Substitutions in a minibinder against a plant lectin domain

The target is the SUEL-type lectin domain of beta-galactosidase 13 from Arabidopsis thaliana.

Target sequence: DDVHLTANLKCSGTKKISAVEFASFGNPNGTCGNFTLGSCNAPVSKKVVEKYCLGKAECVIPVNKSTFEQDKKDSCPKVEKKLAVQVKCG

Starting binder sequence: GKKPPKWSLTRARFGRRGDRVFLVIRYEEVEPENPNAPLRVDLKVYENGDIEVEIYGTLEQMQAVLEAILEALAQ

Modelled complex:
């Protein structure tokens, strides 16, 4: 009952997260500067990450289906999922 | 071919590239079957100061390492 997977992001110094440049819960590909969506993407991913992170020096995002698949419309239930996030600090 | 065990796959990657921070974290509905999976942390440091970290291990190990690395890199 206590699996508490979180994604933690923090800007250095006095900078804050000024933009969420990429966010996907599903099967995204790539790495920083080159992230792309896969066949599976929770449509609210960017809005969820913005809720937790925008304007913050540090954010902690719960990584689970209830957070990212809020309407329970998981169109890709057999896909191994991950969360990818890229933010700009400013 | 034989599929590698889930515990041997990257749990998380984290990095800083200039004014960008990124993270990729693997989601599991249940903890991996090997609670004794070895903790492994790979660090890459680039000439321009960019950093990338890859973390392997259990969810608890990964979370602890991620928190520690984020604290160190935020300075």

All structures and binding outcomes here are computed predictions, not measurements.

Binder residue E29, on the second strand, forms a salt bridge with target K65. Does E29W render the binder less effective? Yes, it is predicted to be far less effective. The mutant cannot be placed reliably on the target, so its contacts are unknown. Trading a charge pair for a bulky ring may be responsible. The starting design remains the running best.

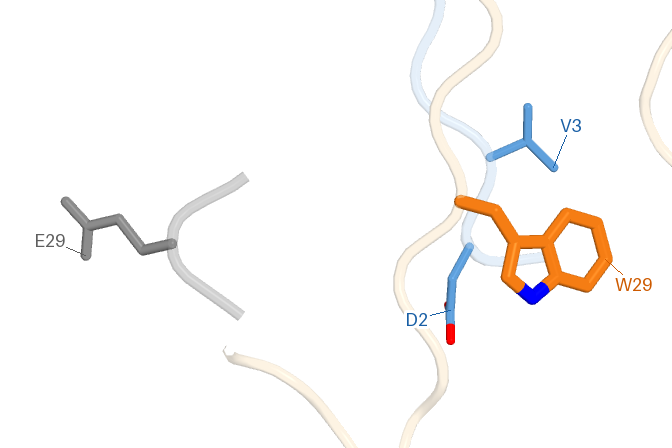
E29W near target D2 and V3, with the old binder overlaid on the new pose, the old side chain gray, the new one orange and target residues blue. These views use one predicted model apiece and draw its polar contacts as dashes; only those that persist from model to model count as bonds in the text.

In the binder, T10 has no consistent contact, V21 makes a backbone hydrogen bond with target V87, and L70 rests against target N8. Does the mutant with T10V, V21L and L70A gain or lose affinity? It gains predicted affinity and becomes the running best. V10 meets target L5, A70 still touches N8, and L21 keeps the backbone bond while packing against target L9, K10, V87 and C89. Added nonpolar contact probably helps, though no single substitution can take the credit.

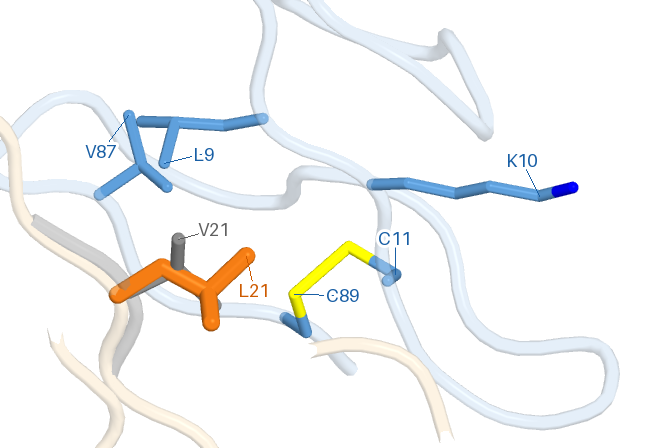
V21L with target L9, K10, C11, V87 and C89.

Binder D19, in a loop, forms a salt bridge with target K15, while binder L23 touches target A7, L9 and V85. What verdict would you give D19Y with L23M? Neutral; predicted binding is flat, and neither is kept. Y19 gives up the salt bridge and leans on target K88, while M23 still reaches A7 and L9. Both retain their backbone hydrogen bonds to the target, which may account for the tolerance.

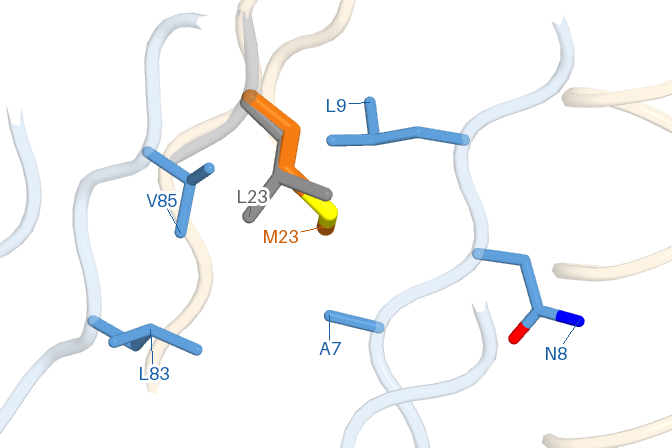
L23M with target A7, N8, L9, L83 and V85.

Binder R20 pairs with target E21, binder L21 sits among target L9, K10, V87 and C89, and binder I25 touches target L5, V63 and L83. Will R20V, L21D and I25V let the binder engage more strongly? No, far less strongly in the prediction, and all are dropped. V20 touches only target Q86, while D21 and V25 keep only their backbone bonds. A carboxylate in a largely nonpolar patch is a plausible cause, but the lost salt bridge and packing could contribute.

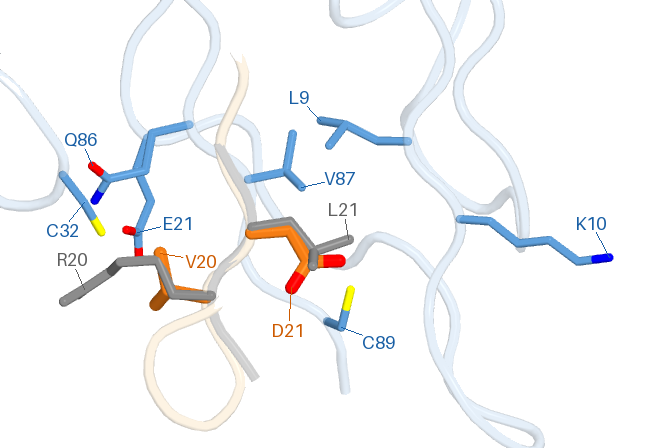
L21D and R20V with target L9, K10, E21, C32, Q86, V87 and C89.

Binder S8, on the first strand, has no regular partner on the target. Is S8L likely to harm binding? No, it is predicted to be slightly beneficial, and it joins the running best. L8 meets target V3, as do binder Y27 and E29, although binder V10 slips away from target L5. Leucine may offer the valine a little nonpolar cover that serine cannot.

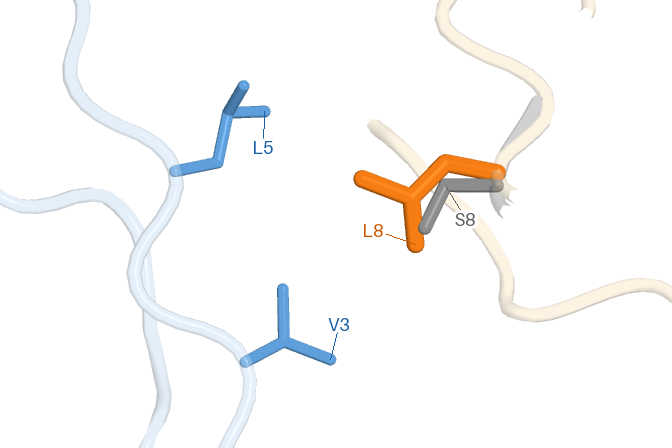
S8L with target V3 and L5.

Binder R16, on the first strand, grazes target S12, and M62, on the binder's helix, lies against target L5. Do R16K and M62A render the binder less effective? No, it is predicted to be more effective, and both are carried forward. K16 hydrogen-bonds to S12. A62 nearly loses touch with L5, but binder L8 and V10 now reach it. The gain could come from the new bond, the rearranged packing or both.

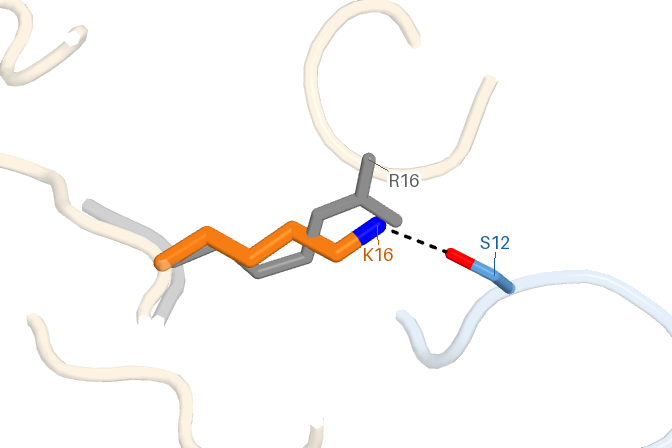
R16K with target S12.

Binder I25 now touches target V63 and shares a backbone bond with target L83. Does I25V gain or lose affinity compared with the running best? Neither; predicted affinity is conserved, and I25 stays. Valine keeps both interactions, so the extra carbon seems dispensable. This points toward L21D or R20V in the earlier triple mutant's large loss, although the surrounding design has since changed.

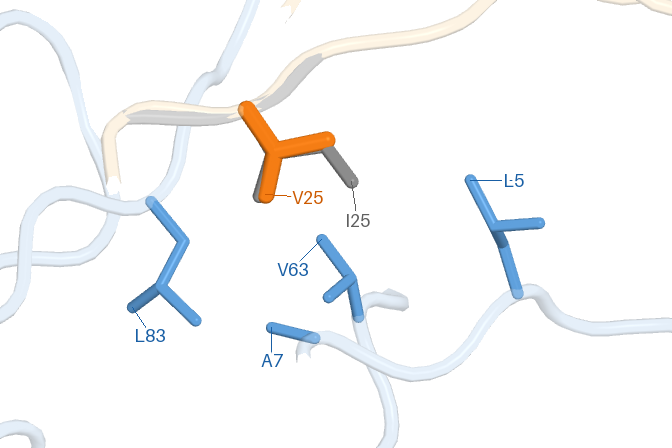
I25V with target L5, A7, V63 and L83.

Binder A70, on the helix, sits against target N8. What verdict would you give A70N? Unfavourable; predicted binding goes down, so alanine stays. N70 still touches N8 and adds a hydrogen bond to target E58, so its own contacts do not explain the loss. Elsewhere, binder L8 and L59 lose packing and binder Q63 loses a hydrogen bond to target N8, which may reflect a less suitable fit overall.

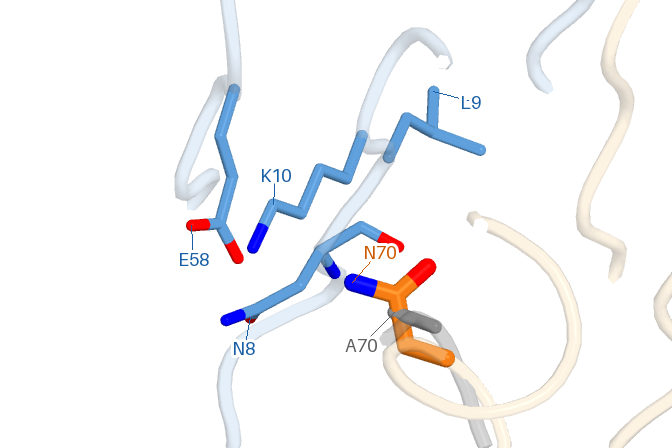
A70N with target N8, L9, K10 and E58.

Binder R20 forms a salt bridge with target E21, and binder L23 lies over target A7 and L9. Will R20L with L23I let the binder engage more strongly? No, about as strongly by prediction, and neither is adopted. L20 loses the salt bridge but meets target C32 and K88, while I23 preserves the contacts of leucine. New packing may compensate for the missing charge pair.

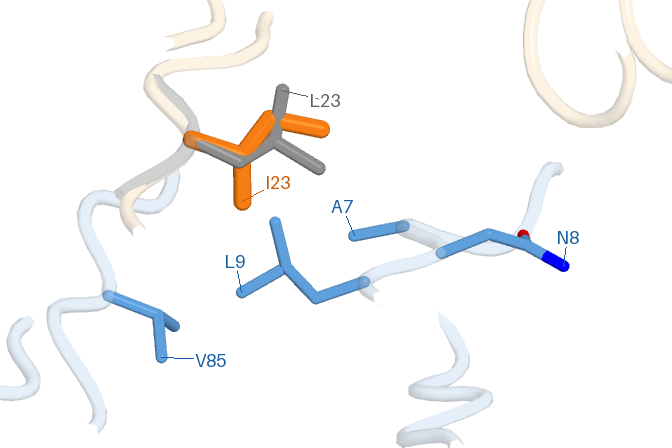
L23I with target A7, N8, L9 and V85.

Binder D19 pairs with the charge of target K15 and bonds to the backbone of target C89. Is D19M likely to be harmful? No, it is expected to be neutral, and the running best is unchanged. Methionine still lies against K15 and keeps the backbone bond. The salt bridge apparently adds little, as is common where water competes for charged groups.

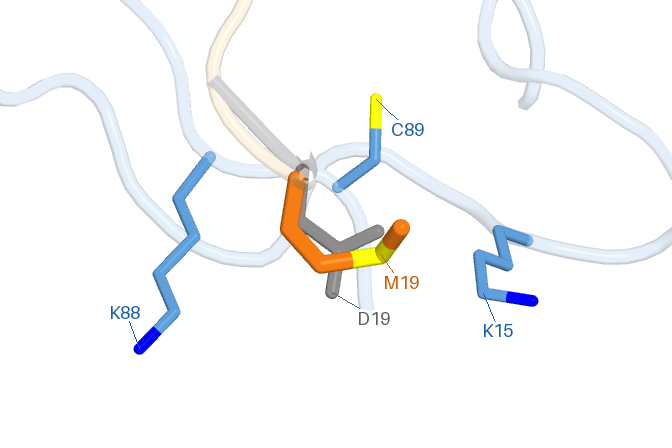
D19M with target K15, K88 and C89.

Binder R26, on the second strand, forms a salt bridge with target E80 and touches target K82. Does R26D render the binder less effective? No; it is modelled as equally effective, and R26 is retained. Aspartate loses the bridge but still touches K82. With both an acidic and a basic target residue nearby, either charge may meet a mixture of attraction and repulsion.

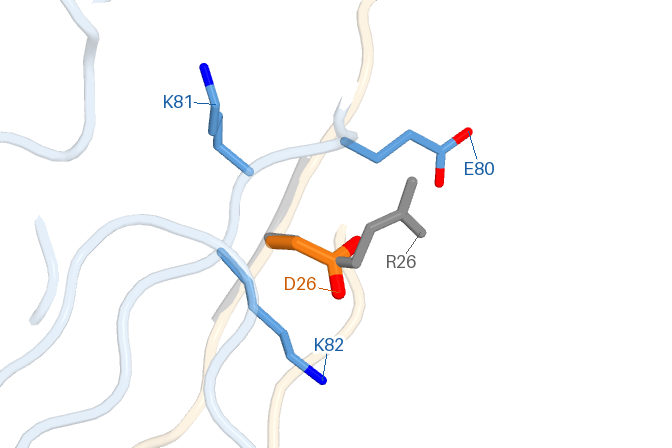
R26D with target E80, K81 and K82.

Binder F22, on the second strand, presses against target C32, F35 and Q86. Does F22A gain or lose affinity? It gains predicted affinity and enters the running best. Alanine touches the same residues, while binder R13, R20 and I25 pick up contacts with target T31, Q86 and L5, respectively. The ring may be too bulky for this spot, with a methyl group letting the neighbouring residues settle more comfortably.

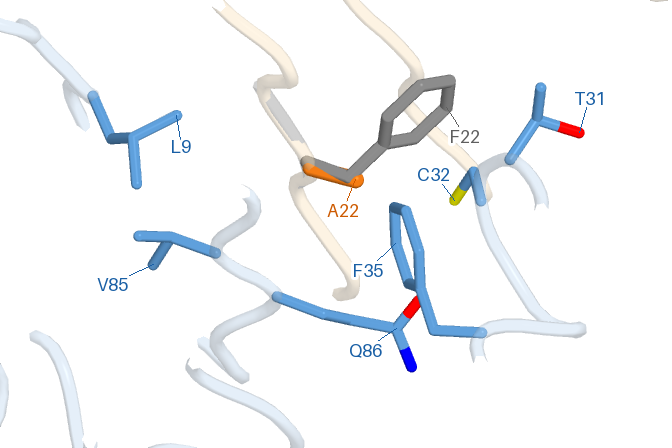
F22A with target L9, T31, C32, F35, V85 and Q86.

On the binder's helix, Q63 touches target L5 and hydrogen-bonds to target T6, while E71 forms a salt bridge with target K10. What verdict would you give Q63E with E71K? Neutral; computed binding is flat, and the pair is set aside. E63 preserves the hydrogen bonds, probably because it resembles glutamine in shape, while K71 only brushes K10. That salt bridge seems dispensable, unless the substitutions offset each other.

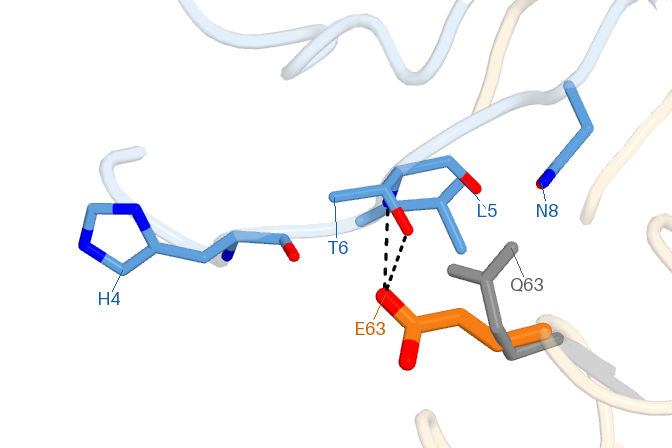
Q63E with target H4, L5, T6 and N8.

In the binder, R13 touches target T31, R20 contacts target E21, C32 and Q86, and A70 meets target N8. Will R13N, R20T and A70E let it engage more strongly? No, about as strongly in the model, so none is kept. N13 still touches T31, and T20 retains only Q86. E70 extends along target N8, L9 and K10, hydrogen-bonding to the K10 backbone. Gains on the helix may balance losses on the strand.

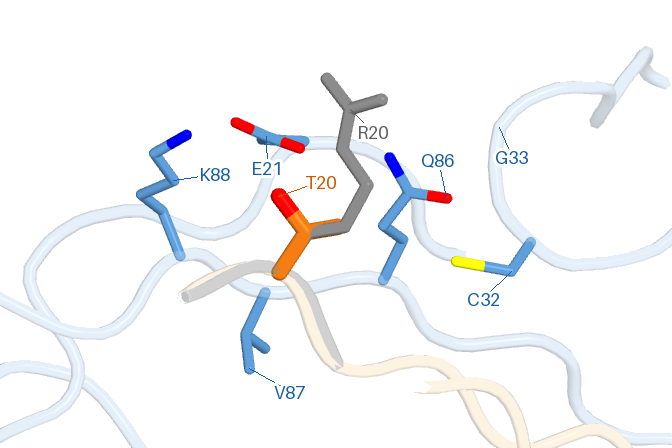
R20T with target E21, C32, G33, Q86, V87 and K88.

Binder L23 covers target A7 and L9 and makes a backbone bond with target V85. Is L23T likely to harm binding? No, the prediction is neutral, and leucine stays. Threonine loses A7 but keeps L9 and the backbone bond. Its branched side chain suits a strand, which may make up for its smaller nonpolar surface.

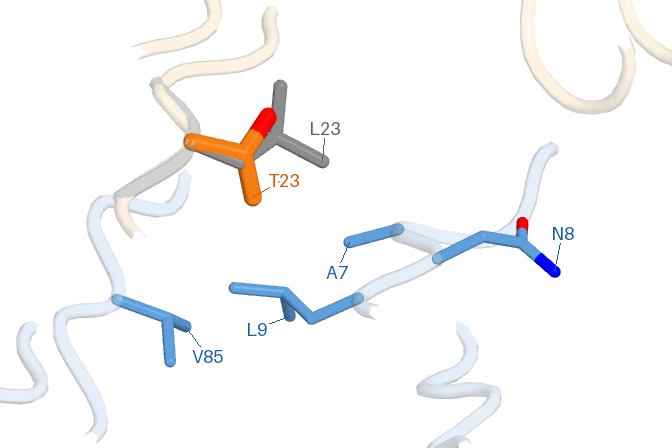
L23T with target A7, N8, L9 and V85.

Binder V24, on the second strand, rests on target F35 and A84. Does V24M render the binder less effective? No; it is predicted to be equally effective, and valine is kept. Methionine holds those contacts and also reaches target P28, N29 and K82. Binder I25 and L59 meanwhile lose packing near the start of the target chain, which may cancel any benefit of the longer reach.

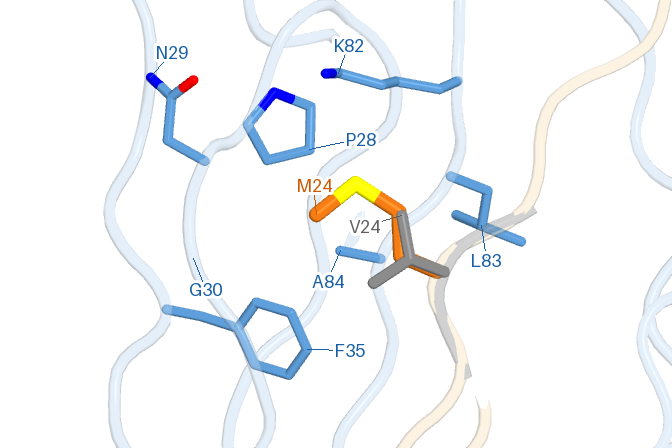
V24M with target P28, N29, G30, F35, K82, L83 and A84.

Q75, at the binder's C terminus, makes no lasting contact with the target. Does Q75T gain or lose affinity? Neither; computed affinity is conserved, and the running best stands. Threonine finds no regular partner either, so this position probably contributes little to the interface.

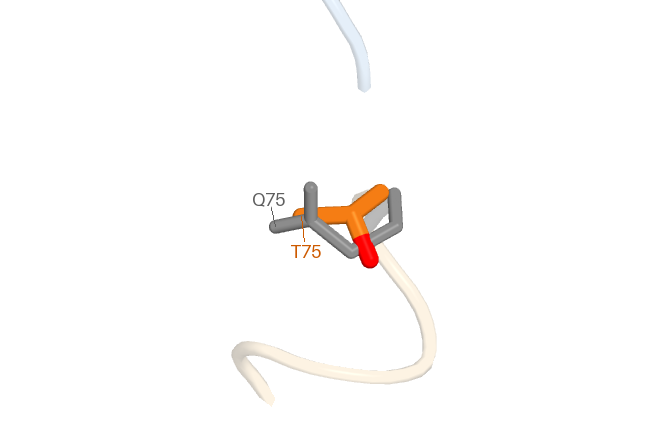
Q75T, with no target residue near enough to be drawn.

Binder E67, on the helix, makes only glancing contact with target N8. What verdict would you give E67D? Neutral; predicted binding is flat, and the substitution is left out. The shorter aspartate hydrogen-bonds to N8, while binder L21 loses contact with target L9. A new hydrogen bond may bring little when it merely replaces bonds to water.

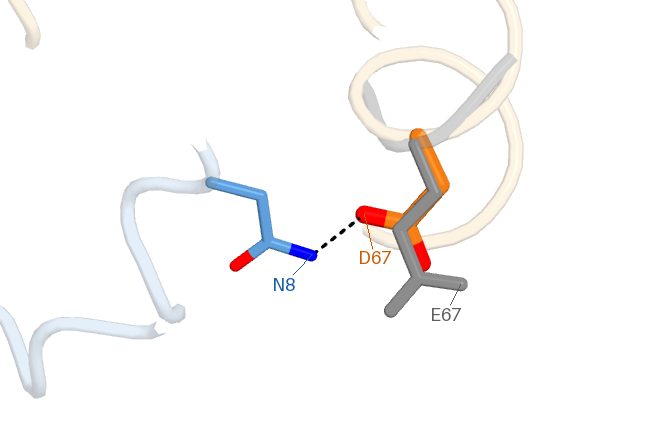
E67D with target N8.

The overall best design carries S8L, T10V, R16K, V21L, F22A, M62A and L70A. It is predicted to bind far better than the starting design, and its interface is modelled with confidence.

Final binder sequence: GKKPPKWLLVRARFGKRGDRLALVIRYEEVEPENPNAPLRVDLKVYENGDIEVEIYGTLEQAQAVLEAIAEALAQ

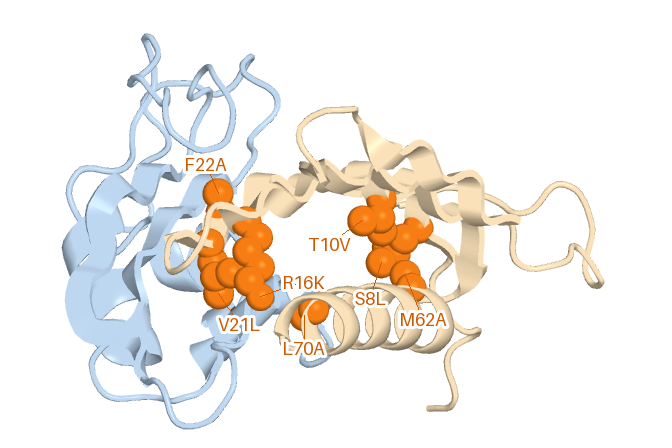
The whole final complex, with the target pale blue, the binder pale orange and the side chains that differ from the start as orange spheres.

Against this target, the predictions favour a binder that pairs a strand with the target's own, with backbone hydrogen bonds from binder positions 19, 21, 23 and 25 to target C89, V87, V85 and L83. Along that stretch, they favour alanine over phenylalanine at 22, facing target C32, F35 and Q86. Leucine appears to suit 21, facing target L9, K10, V87 and C89, although that evidence comes from combined substitutions. Binder positions 23 to 25 supply nonpolar packing and tolerate modest changes in size.

Around this core, the predictions favour nonpolar binder side chains near target V3 and L5. Leucine at 8 helps slightly, and valine at 10 belongs to an improved combination, as do lysine at 16 and alanines at 62 and 70. The binder's helix also covers target L5 with L59 and L66, and hydrogen-bonds to target T6 through either glutamine or glutamate at 63.

The predictions argue against tryptophan at binder position 29, asparagine at 70 and, less certainly, aspartate at 21. Mutants that give up salt bridges at 19, 20, 26 or 71 can hold their predicted affinity, and extra contacts do not by themselves raise it. What the predictions favour most is an intact strand pairing, flanked by nonpolar side chains sized to the space the target offers.